Mutational analysis of a nanobody designed against a CARD domain-containing protein

The target was a CARD domain-containing protein from Myripristis murdjan, represented by this sequence: MPADERLRAVRTEFIERVSGPVLSSLLLQLRALNVINSREEETVKDVTPRPDKATKLIDMVINKGQEASSHMITILCELDEFLSAHLGLRDRR

The starting nanobody, numbered sequentially along its chain, was: QVQLQESGGGLVQAGGSLRLSCAASGSDISSYYTTWYRQAPGKQREWVATMRPDGTTFYASSVEGRFTLSRDNAKNTVYLQMNSLKPEDTAVYYCNLYKPFRSYWGQGTQVTVSS

Here is the predicted structure of the unmutated complex.
């Protein structure tokens, strides 16, 4: 399954479950990897409440396609072992 | 075959400094994004800092101003200089080399900051 389709499949549970600290770290790492640019980071970093911020981020990454989505899955697996396991994202199926 | 060796961890008093090293073999470290993560017992892994291949650096807010990344291409090594250490910095620190479809991890080095 393409990475963007994998993210789309878990979108609702990601939004509901991701913690604020994990979400902030994920944003910064995606910026560091040039998956998102500085303007895109600005549009996400101050969004409240937490579920709306998570929504903005995951939708932005999904819309960027398979490679961007693959980076997000990899980073999330490294940042939150339990959430990524719960979402079925570990072991890169 | 890429291998990473972290070193430089140890026990230090609060306010002290340590320099961690991530030495790579089998590939040129400057062709990768180099990231330090840390993980304390019972806690989630935390991103600490990343250096891009071009040398640009990014830091987590919890360490910004205290930690500095640098790279020595001749030694194929990335360094994390950790100053003004706090007990909250106590963790195993892991080095990661990353680019699309390739990710390599070291074994980790323990940092313990006593109060």
């Amino acid at each position: 399954m393409p990475a963007d389709e994998r993210l789309r499949a878990v979108r609702t549970e990601f939004i509901e479950r991701v913690s604020g600290p994990v979400l902030s770290s994920l944003l910064l790492q995606l910026r560091a990897l040039n998956v998102i640019n500085s303007r895109e980071e600005e549009t996400v970093k101050d969004v409240t409440p937490r579920p709306d911020k998570a929504t903005k981020l995951i939708d932005m990454v999904i819309n960027k396609g398979q490679e961007a989505s693959s980076h997000m899955i990899t980073i999330l697996c490294e940042l939150d072992e339990f959430l990524s396991a719960h979402l079925g994202l570990r072991d890169r199926r | 075959q890429v291998q990473l060796q972290e070193s430089g961890g140890g026990l230090v008093q609060a306010g002290g400094s340590l320099r961690l090293s991530c030495a790579a073999s089998g590939s040129d470290i400057s062709s990768y994004y180099t990231t330090w993560y840390r993980q304390a017992p019972g806690k989630q892994r935390e991103w600490v800092a990343t250096m891009r291949p071009d040398g640009t650096t990014f830091y987590a807010s919890s360490v910004e101003g205290r930690f500095t990344l640098s790279r020595d291409n001749a030694k194929n090594t990335v360094y994390l200089q950790m100053n003004s250490l706090k007990p909250e910095d106590t963790a195993v620190y892991y080095c990661n080399l990353y680019k699309p479809f390739r990710s390599y991890w070291g074994q980790g080095t323990q940092v313990t900051v006593s109060s």

All structures and effects on binding described here were computational predictions rather than measurements.

1. The binder with Ile29Ser was predicted to match the starting design, the initial incumbent. Neither isoleucine nor serine at this CDR1 position kept up a contact with the target, which probably explained why exchanging a hydrophobic side chain for a small polar one mattered little. The mutation was not retained.

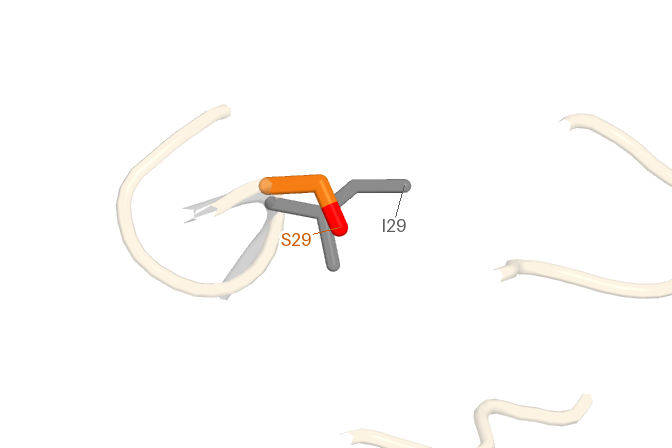
Ile29Ser, with the old side chain in gray and the new in orange; target residues, blue in other close-ups, were too distant to draw. Each close-up shows one of several predicted models, with close polar atoms joined by dashes; some don't hold up in repeat predictions, and the text doesn't count them.

2. With Tyr33Phe/Tyr59Asn applied, computed binding went down. In the incumbent, Tyr33 of CDR1 rested against target Leu33, while Tyr59 of CDR2 only grazed target Leu28. The variant lacked a hydroxyl at one site and a ring at the other, and it could not be placed reliably on the target. Neither mutation could be singled out, and both were discarded.

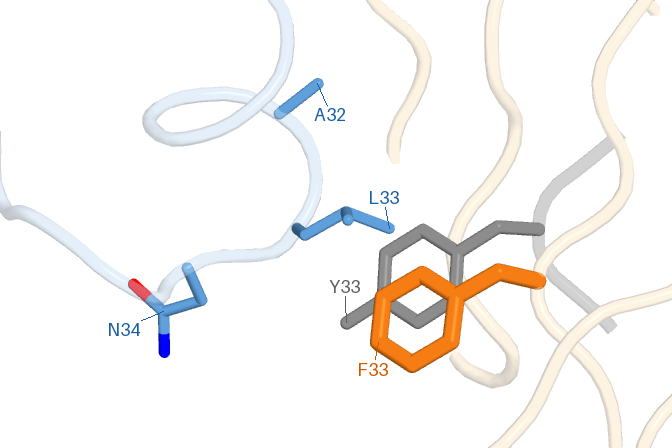
Tyr33Phe, shown with target Ala32, Leu33 and Asn34.

3. Introducing Tyr98Lys was predicted to weaken binding. Tyr98 of CDR3 had lain against target Leu33, His71 and Thr74 and hydrogen-bonded to His71, whereas lysine gave no well-defined binding mode. A flexible, charged chain was probably a poor substitute for a flat ring on this partly nonpolar patch. Tyrosine was kept.

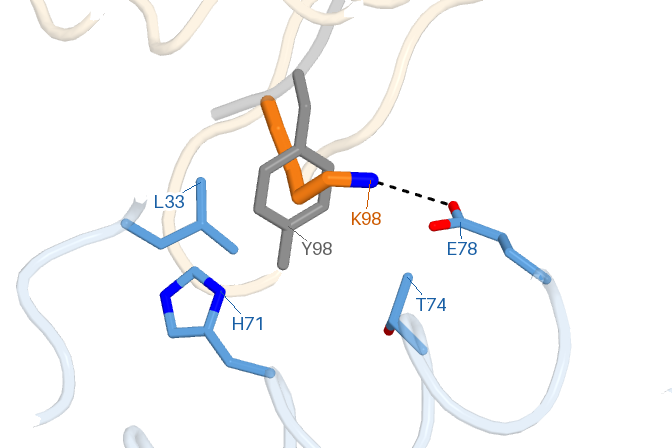
Tyr98Lys, shown with target Leu33, His71, Thr74 and Glu78.

4. In the computational screen, Lys99Glu was predicted to strengthen binding greatly, and the variant became the incumbent. Neither residue at this CDR3 position contacted the target consistently. Elsewhere, binder Tyr37 gained contact with target Leu79, binder Phe101 reached target Ser70, and binder Arg45 hydrogen-bonded to the backbone of target Glu78, while binder Gln44 stopped packing against target Asp80. The charge reversal may have altered the loop's conformation or the overall electrostatics, but no direct contact of Glu99 explained the gain.

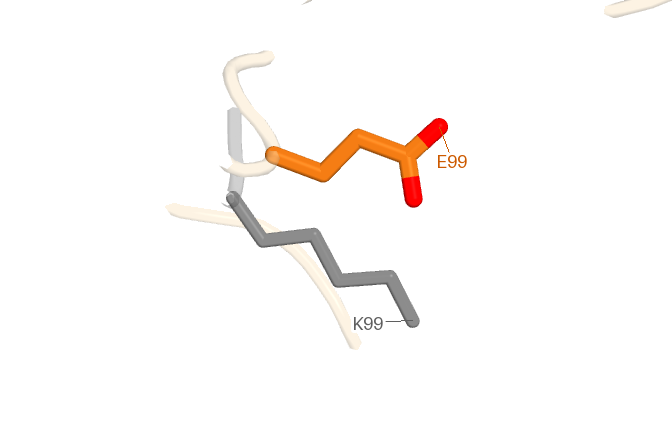
Lys99Glu, with no target residue near enough to draw.

5. Against the incumbent, the Tyr59Ser variant tied on predicted affinity and was set aside. The CDR2 tyrosine had merely brushed target Leu28, and serine made no lasting contact. The ring therefore appeared to contribute little to the interface.

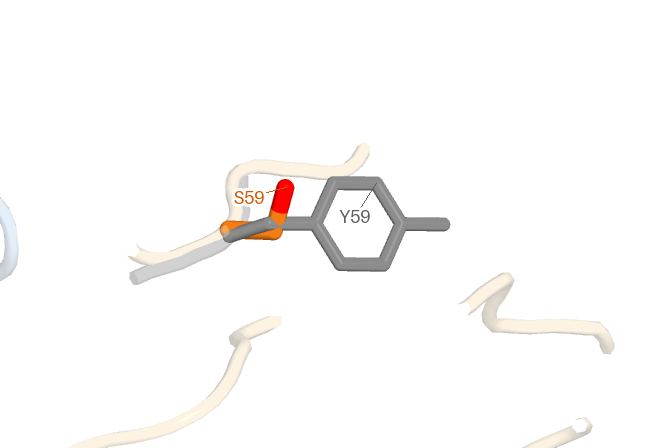
Tyr59Ser, with no target residue within drawing range.

6. The Arg52Tyr/Phe101Trp variant was expected to bind far less tightly than the incumbent. Arg52 of CDR2 had hydrogen-bonded to target Asn34 and to the backbone of target Arg31 and Ala32, despite lying near the positive charge of Arg31. Phe101 of CDR3 had leaned on target Ser70 and His71. The variant yielded no dependable complex and was rejected. Either the loss of arginine's hydrogen-bond donors or the bulk of tryptophan could have been responsible.

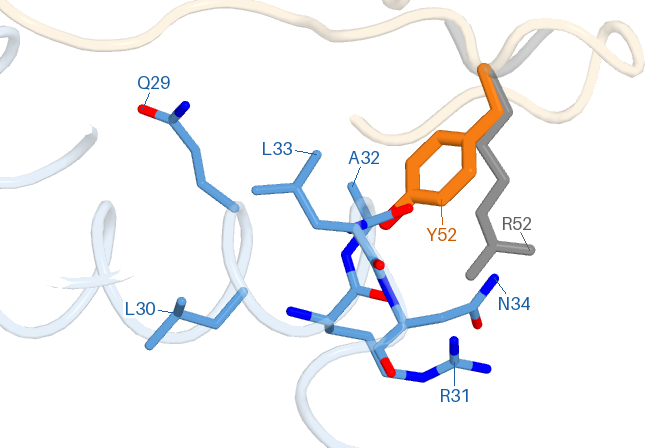
Arg52Tyr, superimposed on the earlier design's pose, with target residues Gln29 through Asn34.

7. The binder with Tyr33Val/Phe101Val underperformed the incumbent in predicted binding and was dropped. Binder Val33 still touched target Leu33, but Val101 retained only target Ser70, losing His71. Binder Thr35, Trp47 and Thr50 gained hydrogen bonds to target Gln29, against which binder Tyr37 no longer packed. The shorter reach of Val101 was a plausible cause of the decline, although the two mutations were not separated.

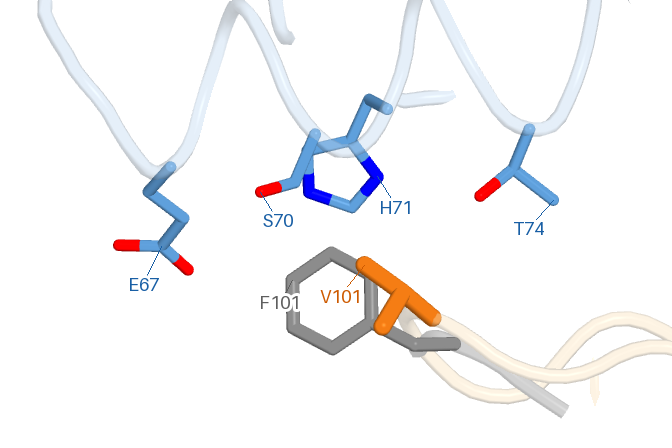
Phe101Val, shown with target Glu67, Ser70, His71 and Thr74.

8. When Ile29Ser was applied again, now alongside the retained Lys99Glu, computed binding stayed flat. As before, neither side chain engaged the target steadily, and isoleucine remained in place.

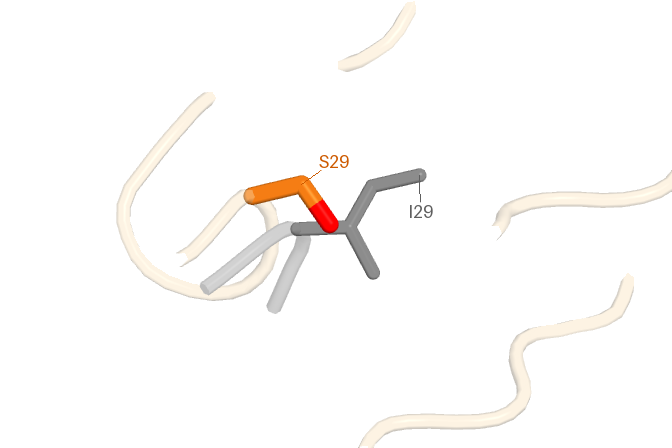
Ile29Ser, with no target residue close enough to appear.

9. Introducing Phe58Tyr/Tyr98Trp sharply weakened modelled binding. Phe58 of CDR2 had sat against target Arg31 and Ala32, and binder Tyr98 against target Leu33, His71 and Thr74. With both side chains enlarged, no trustworthy complex emerged, and the incumbent stood. Crowding at either site was a possible cause, as was loss of the tyrosine's hydrogen bond to His71.

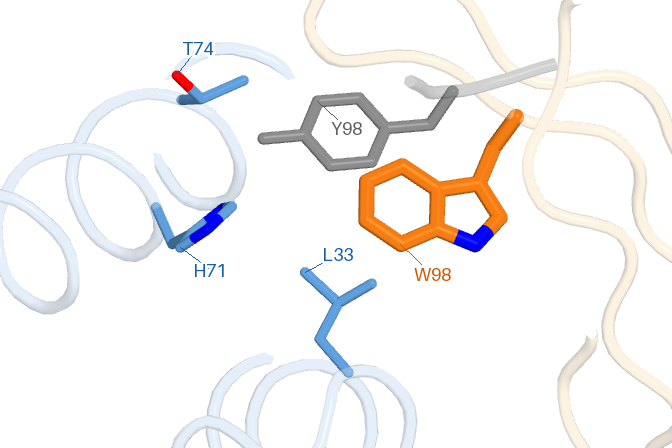
Tyr98Trp, shown with target Leu33, His71 and Thr74.

10. In the screen, Asp28Thr/Phe58Leu was predicted to strengthen binding greatly, and both mutations joined Lys99Glu in the new incumbent. Position 28 of CDR1 made no persistent target contact before or after, while Leu58 touched target Arg31 and Ala32 as phenylalanine had. Binder Thr35 and Trp47 gained hydrogen bonds to target Gln29, and the Trp47 backbone gained one to target Ser25. Binder Tyr37 released Gln29, and binder Arg52 lost its bond to target Asn34. The smaller leucine may have let this face of the nanobody settle more favorably, although removing the charge of Asp28 could also have contributed.

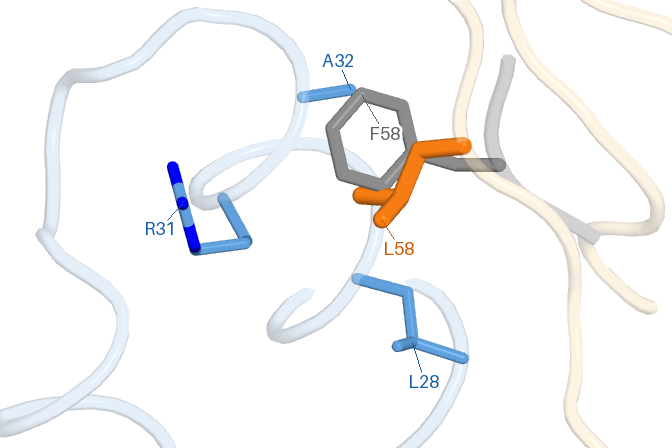
Phe58Leu, shown with target Leu28, Arg31 and Ala32.

11. Against this incumbent, the Leu58Ser variant lost heavily on predicted affinity. Leucine had covered target Arg31 and Ala32, whereas serine left the binder without a clear position on the target. This single mutation suggested that the site needed a hydrophobic side chain, suited to the methyl group of alanine and the aliphatic stem of arginine. Leucine was kept.

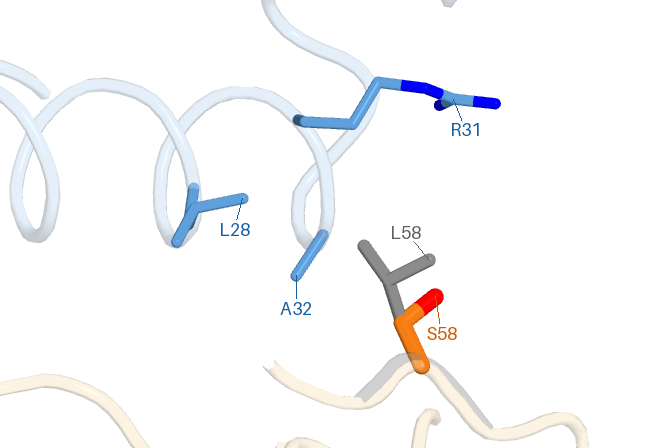
Leu58Ser, overlaid on the earlier design's pose, with target Leu28, Arg31 and Ala32.

12. The Leu58Phe/Phe101Pro variant was expected to bind much less tightly than the incumbent and was rejected. The restored Phe58 still met target Arg31 and Ala32, but Pro101 gave up the contacts with target Glu67, Ser70 and His71. Binder Thr35 and Trp47 lost their recently gained hydrogen bonds, binder Tyr37 returned to target Gln29, and binder Arg45 formed a salt bridge with target Glu81. Because Thr28 was still present, the reversal around Gln29 pointed to position 58, though proline's lost contacts and rigid backbone may have shared in the decline.

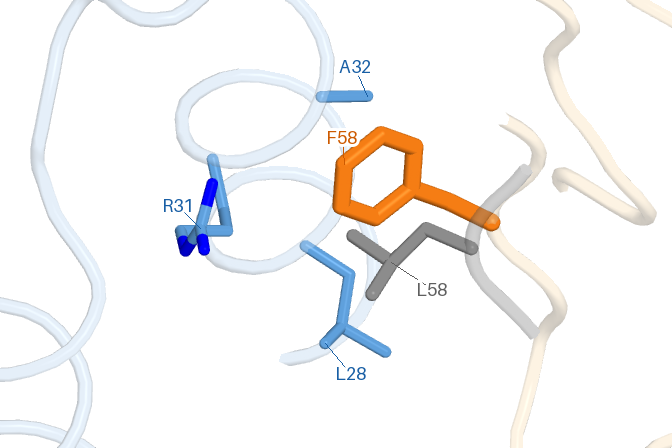
Leu58Phe, shown with target Leu28, Arg31 and Ala32.

13. The binder with Thr50Pro/Tyr98Phe fell far short of the incumbent in predicted binding. Thr50 of CDR2 had hydrogen-bonded to target Gln29 and touched target Ala32, and binder Tyr98 had hydrogen-bonded to target His71. The variant lacked both hydroxyls, gave no reliable bound structure and was discarded. Proline might also have distorted the local strand, but this pair alone could not assign the damage.

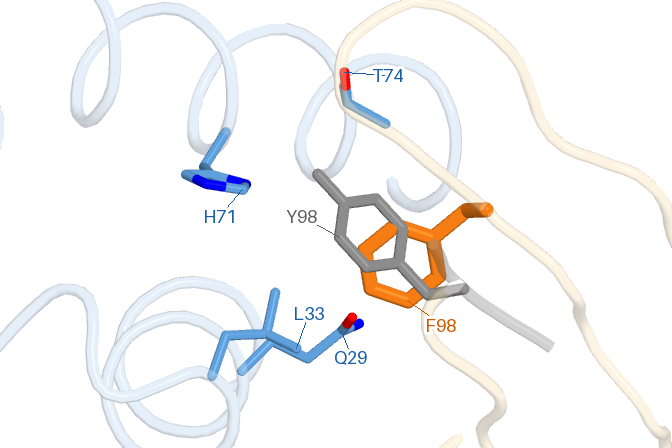
Tyr98Phe, shown with target Gln29, Leu33, His71 and Thr74.

14. With Ser103Arg applied, computed binding dropped steeply. Ser103 of CDR3 had fitted against target Glu78. Although arginine could in principle pair with glutamate, no convincing complex was obtained, perhaps because the space was too tight for so long a side chain. Serine was retained.

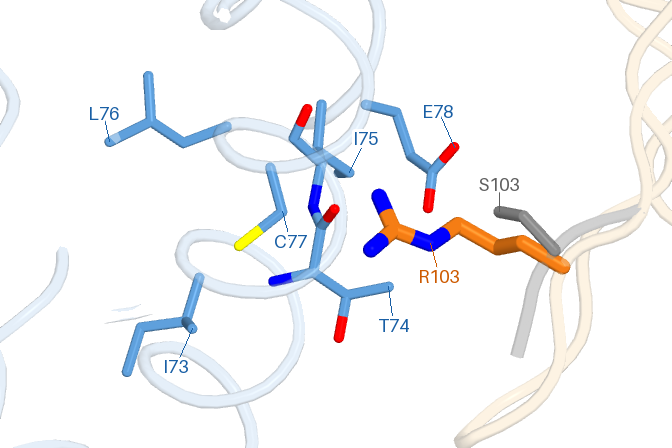
Ser103Arg, superimposed on the earlier design's pose, with target residues Ile73 through Glu78.

15. When Thr35Ile/Tyr98Phe was introduced, modelled binding stayed about the same, and the incumbent was kept. In CDR1, Ile35 exchanged threonine's hydrogen bond to target Gln29 for packing against target Ala32 and Leu33. Binder Phe98 lost the hydrogen bond to target His71 but still touched Leu33, His71 and Thr74, and reached Ile75. The nanobody shifted: its Tyr37 moved from target Leu79 to Leu28 and Ala32, its Arg45 met target Leu28, and its Gln44 left target Ser19 and Val22. New nonpolar contacts apparently offset the losses, so the Tyr98 hydroxyl was dispensable in this setting.

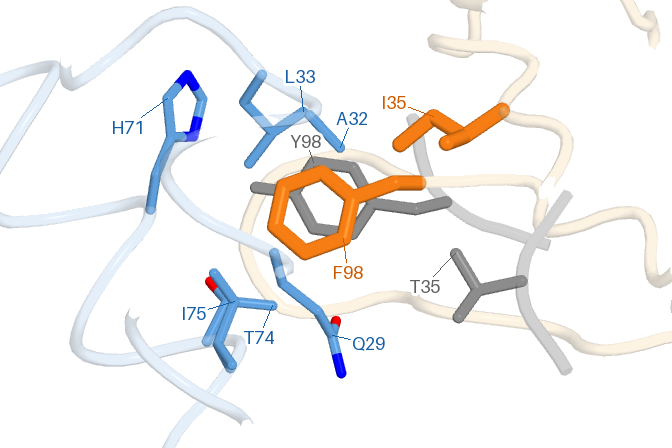
Thr35Ile/Tyr98Phe, shown with target Gln29, Ala32, Leu33, His71, Thr74 and Ile75.

16. In the screen, Tyr33Phe/Leu58Trp was predicted to weaken binding greatly and was not adopted. Binder Phe33 maintained contact with target Leu33, as did Trp58 with target Arg31 and Ala32. However, binder Thr35, Trp47 and Thr50 all lost their hydrogen bonds to target Gln29, which binder Tyr37 engaged instead, while binder Arg45 formed a salt bridge with target Glu81. The resemblance to variant 12 suggested that an aromatic ring at position 58 disturbed this polar network, although Tyr33Phe could not be excluded as a cause.

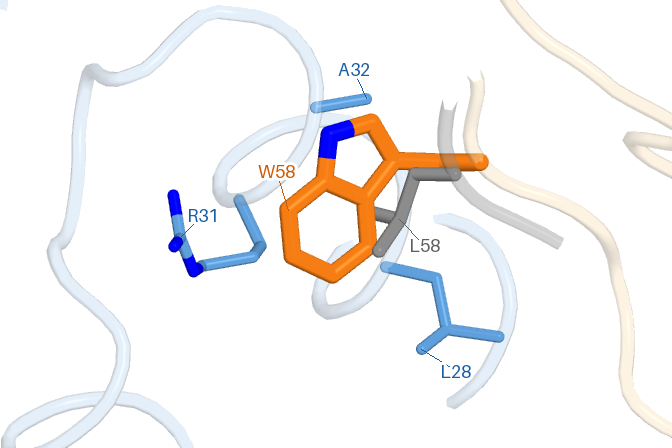
Leu58Trp, shown with target Leu28, Arg31 and Ala32.

17. Against the incumbent, the Tyr33Leu variant tied on predicted affinity and was not carried forward. The new CDR1 leucine kept the contact with target Leu33 and added target Ala32, while binder Arg52 regained its hydrogen bond to target Asn34. A sizeable aliphatic side chain thus seemed to serve this nonpolar spot about as well as tyrosine.

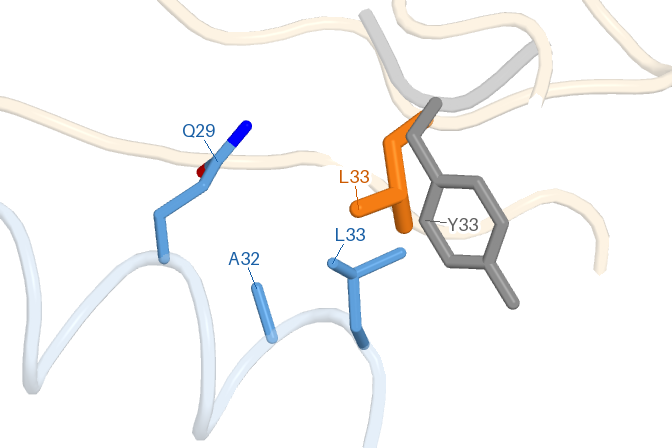
Tyr33Leu, shown with target Gln29, Ala32 and Leu33.

The best design overall was variant 10, which carried Asp28Thr/Phe58Leu/Lys99Glu and was predicted, with a confidently modelled interface, to bind far better than the starting nanobody. Its sequence was: QVQLQESGGGLVQAGGSLRLSCAASGSTISSYYTTWYRQAPGKQREWVATMRPDGTTLYASSVEGRFTLSRDNAKNTVYLQMNSLKPEDTAVYYCNLYEPFRSYWGQGTQVTVSS

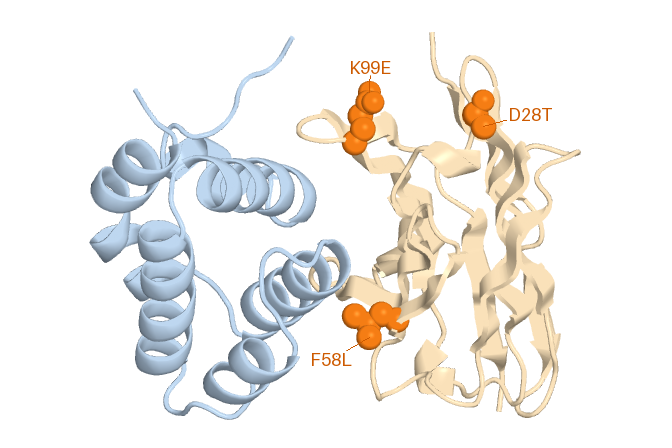
The final complex, with the target in pale blue, the binder in pale orange and the side chains that differed from the start as orange spheres.

Taken together, the predictions favored a binder that covered the target's helical surface with both its loops and its framework. At binder position 58, they favored a medium-sized hydrophobic side chain, leucine, against target Arg31 and Ala32, accompanied by hydrogen bonds from binder Thr35, Trp47 and Thr50 to target Gln29. In CDR3, they favored a single aromatic ring at position 98 against target Leu33, His71 and Thr74, phenylalanine at 101 against target Glu67, Ser70 and His71, and the small Ser103 beside target Glu78. Glutamate was strongly preferred to lysine at binder position 99, despite making no steady contact. Framework residues Tyr37, Gln44, Arg45 and Trp105 engaged target Glu78 through Asp80 but were never varied. Binder position 33 tolerated leucine, and positions 29 and 59 tolerated serine.

The predictions argued most directly against Leu58Ser, Tyr98Lys and Ser103Arg. On the weaker evidence of paired mutations, they also disfavored aromatic residues at binder position 58, proline at 50, tyrosine at 52, tryptophan at 98, and valine, proline or tryptophan in place of Phe101.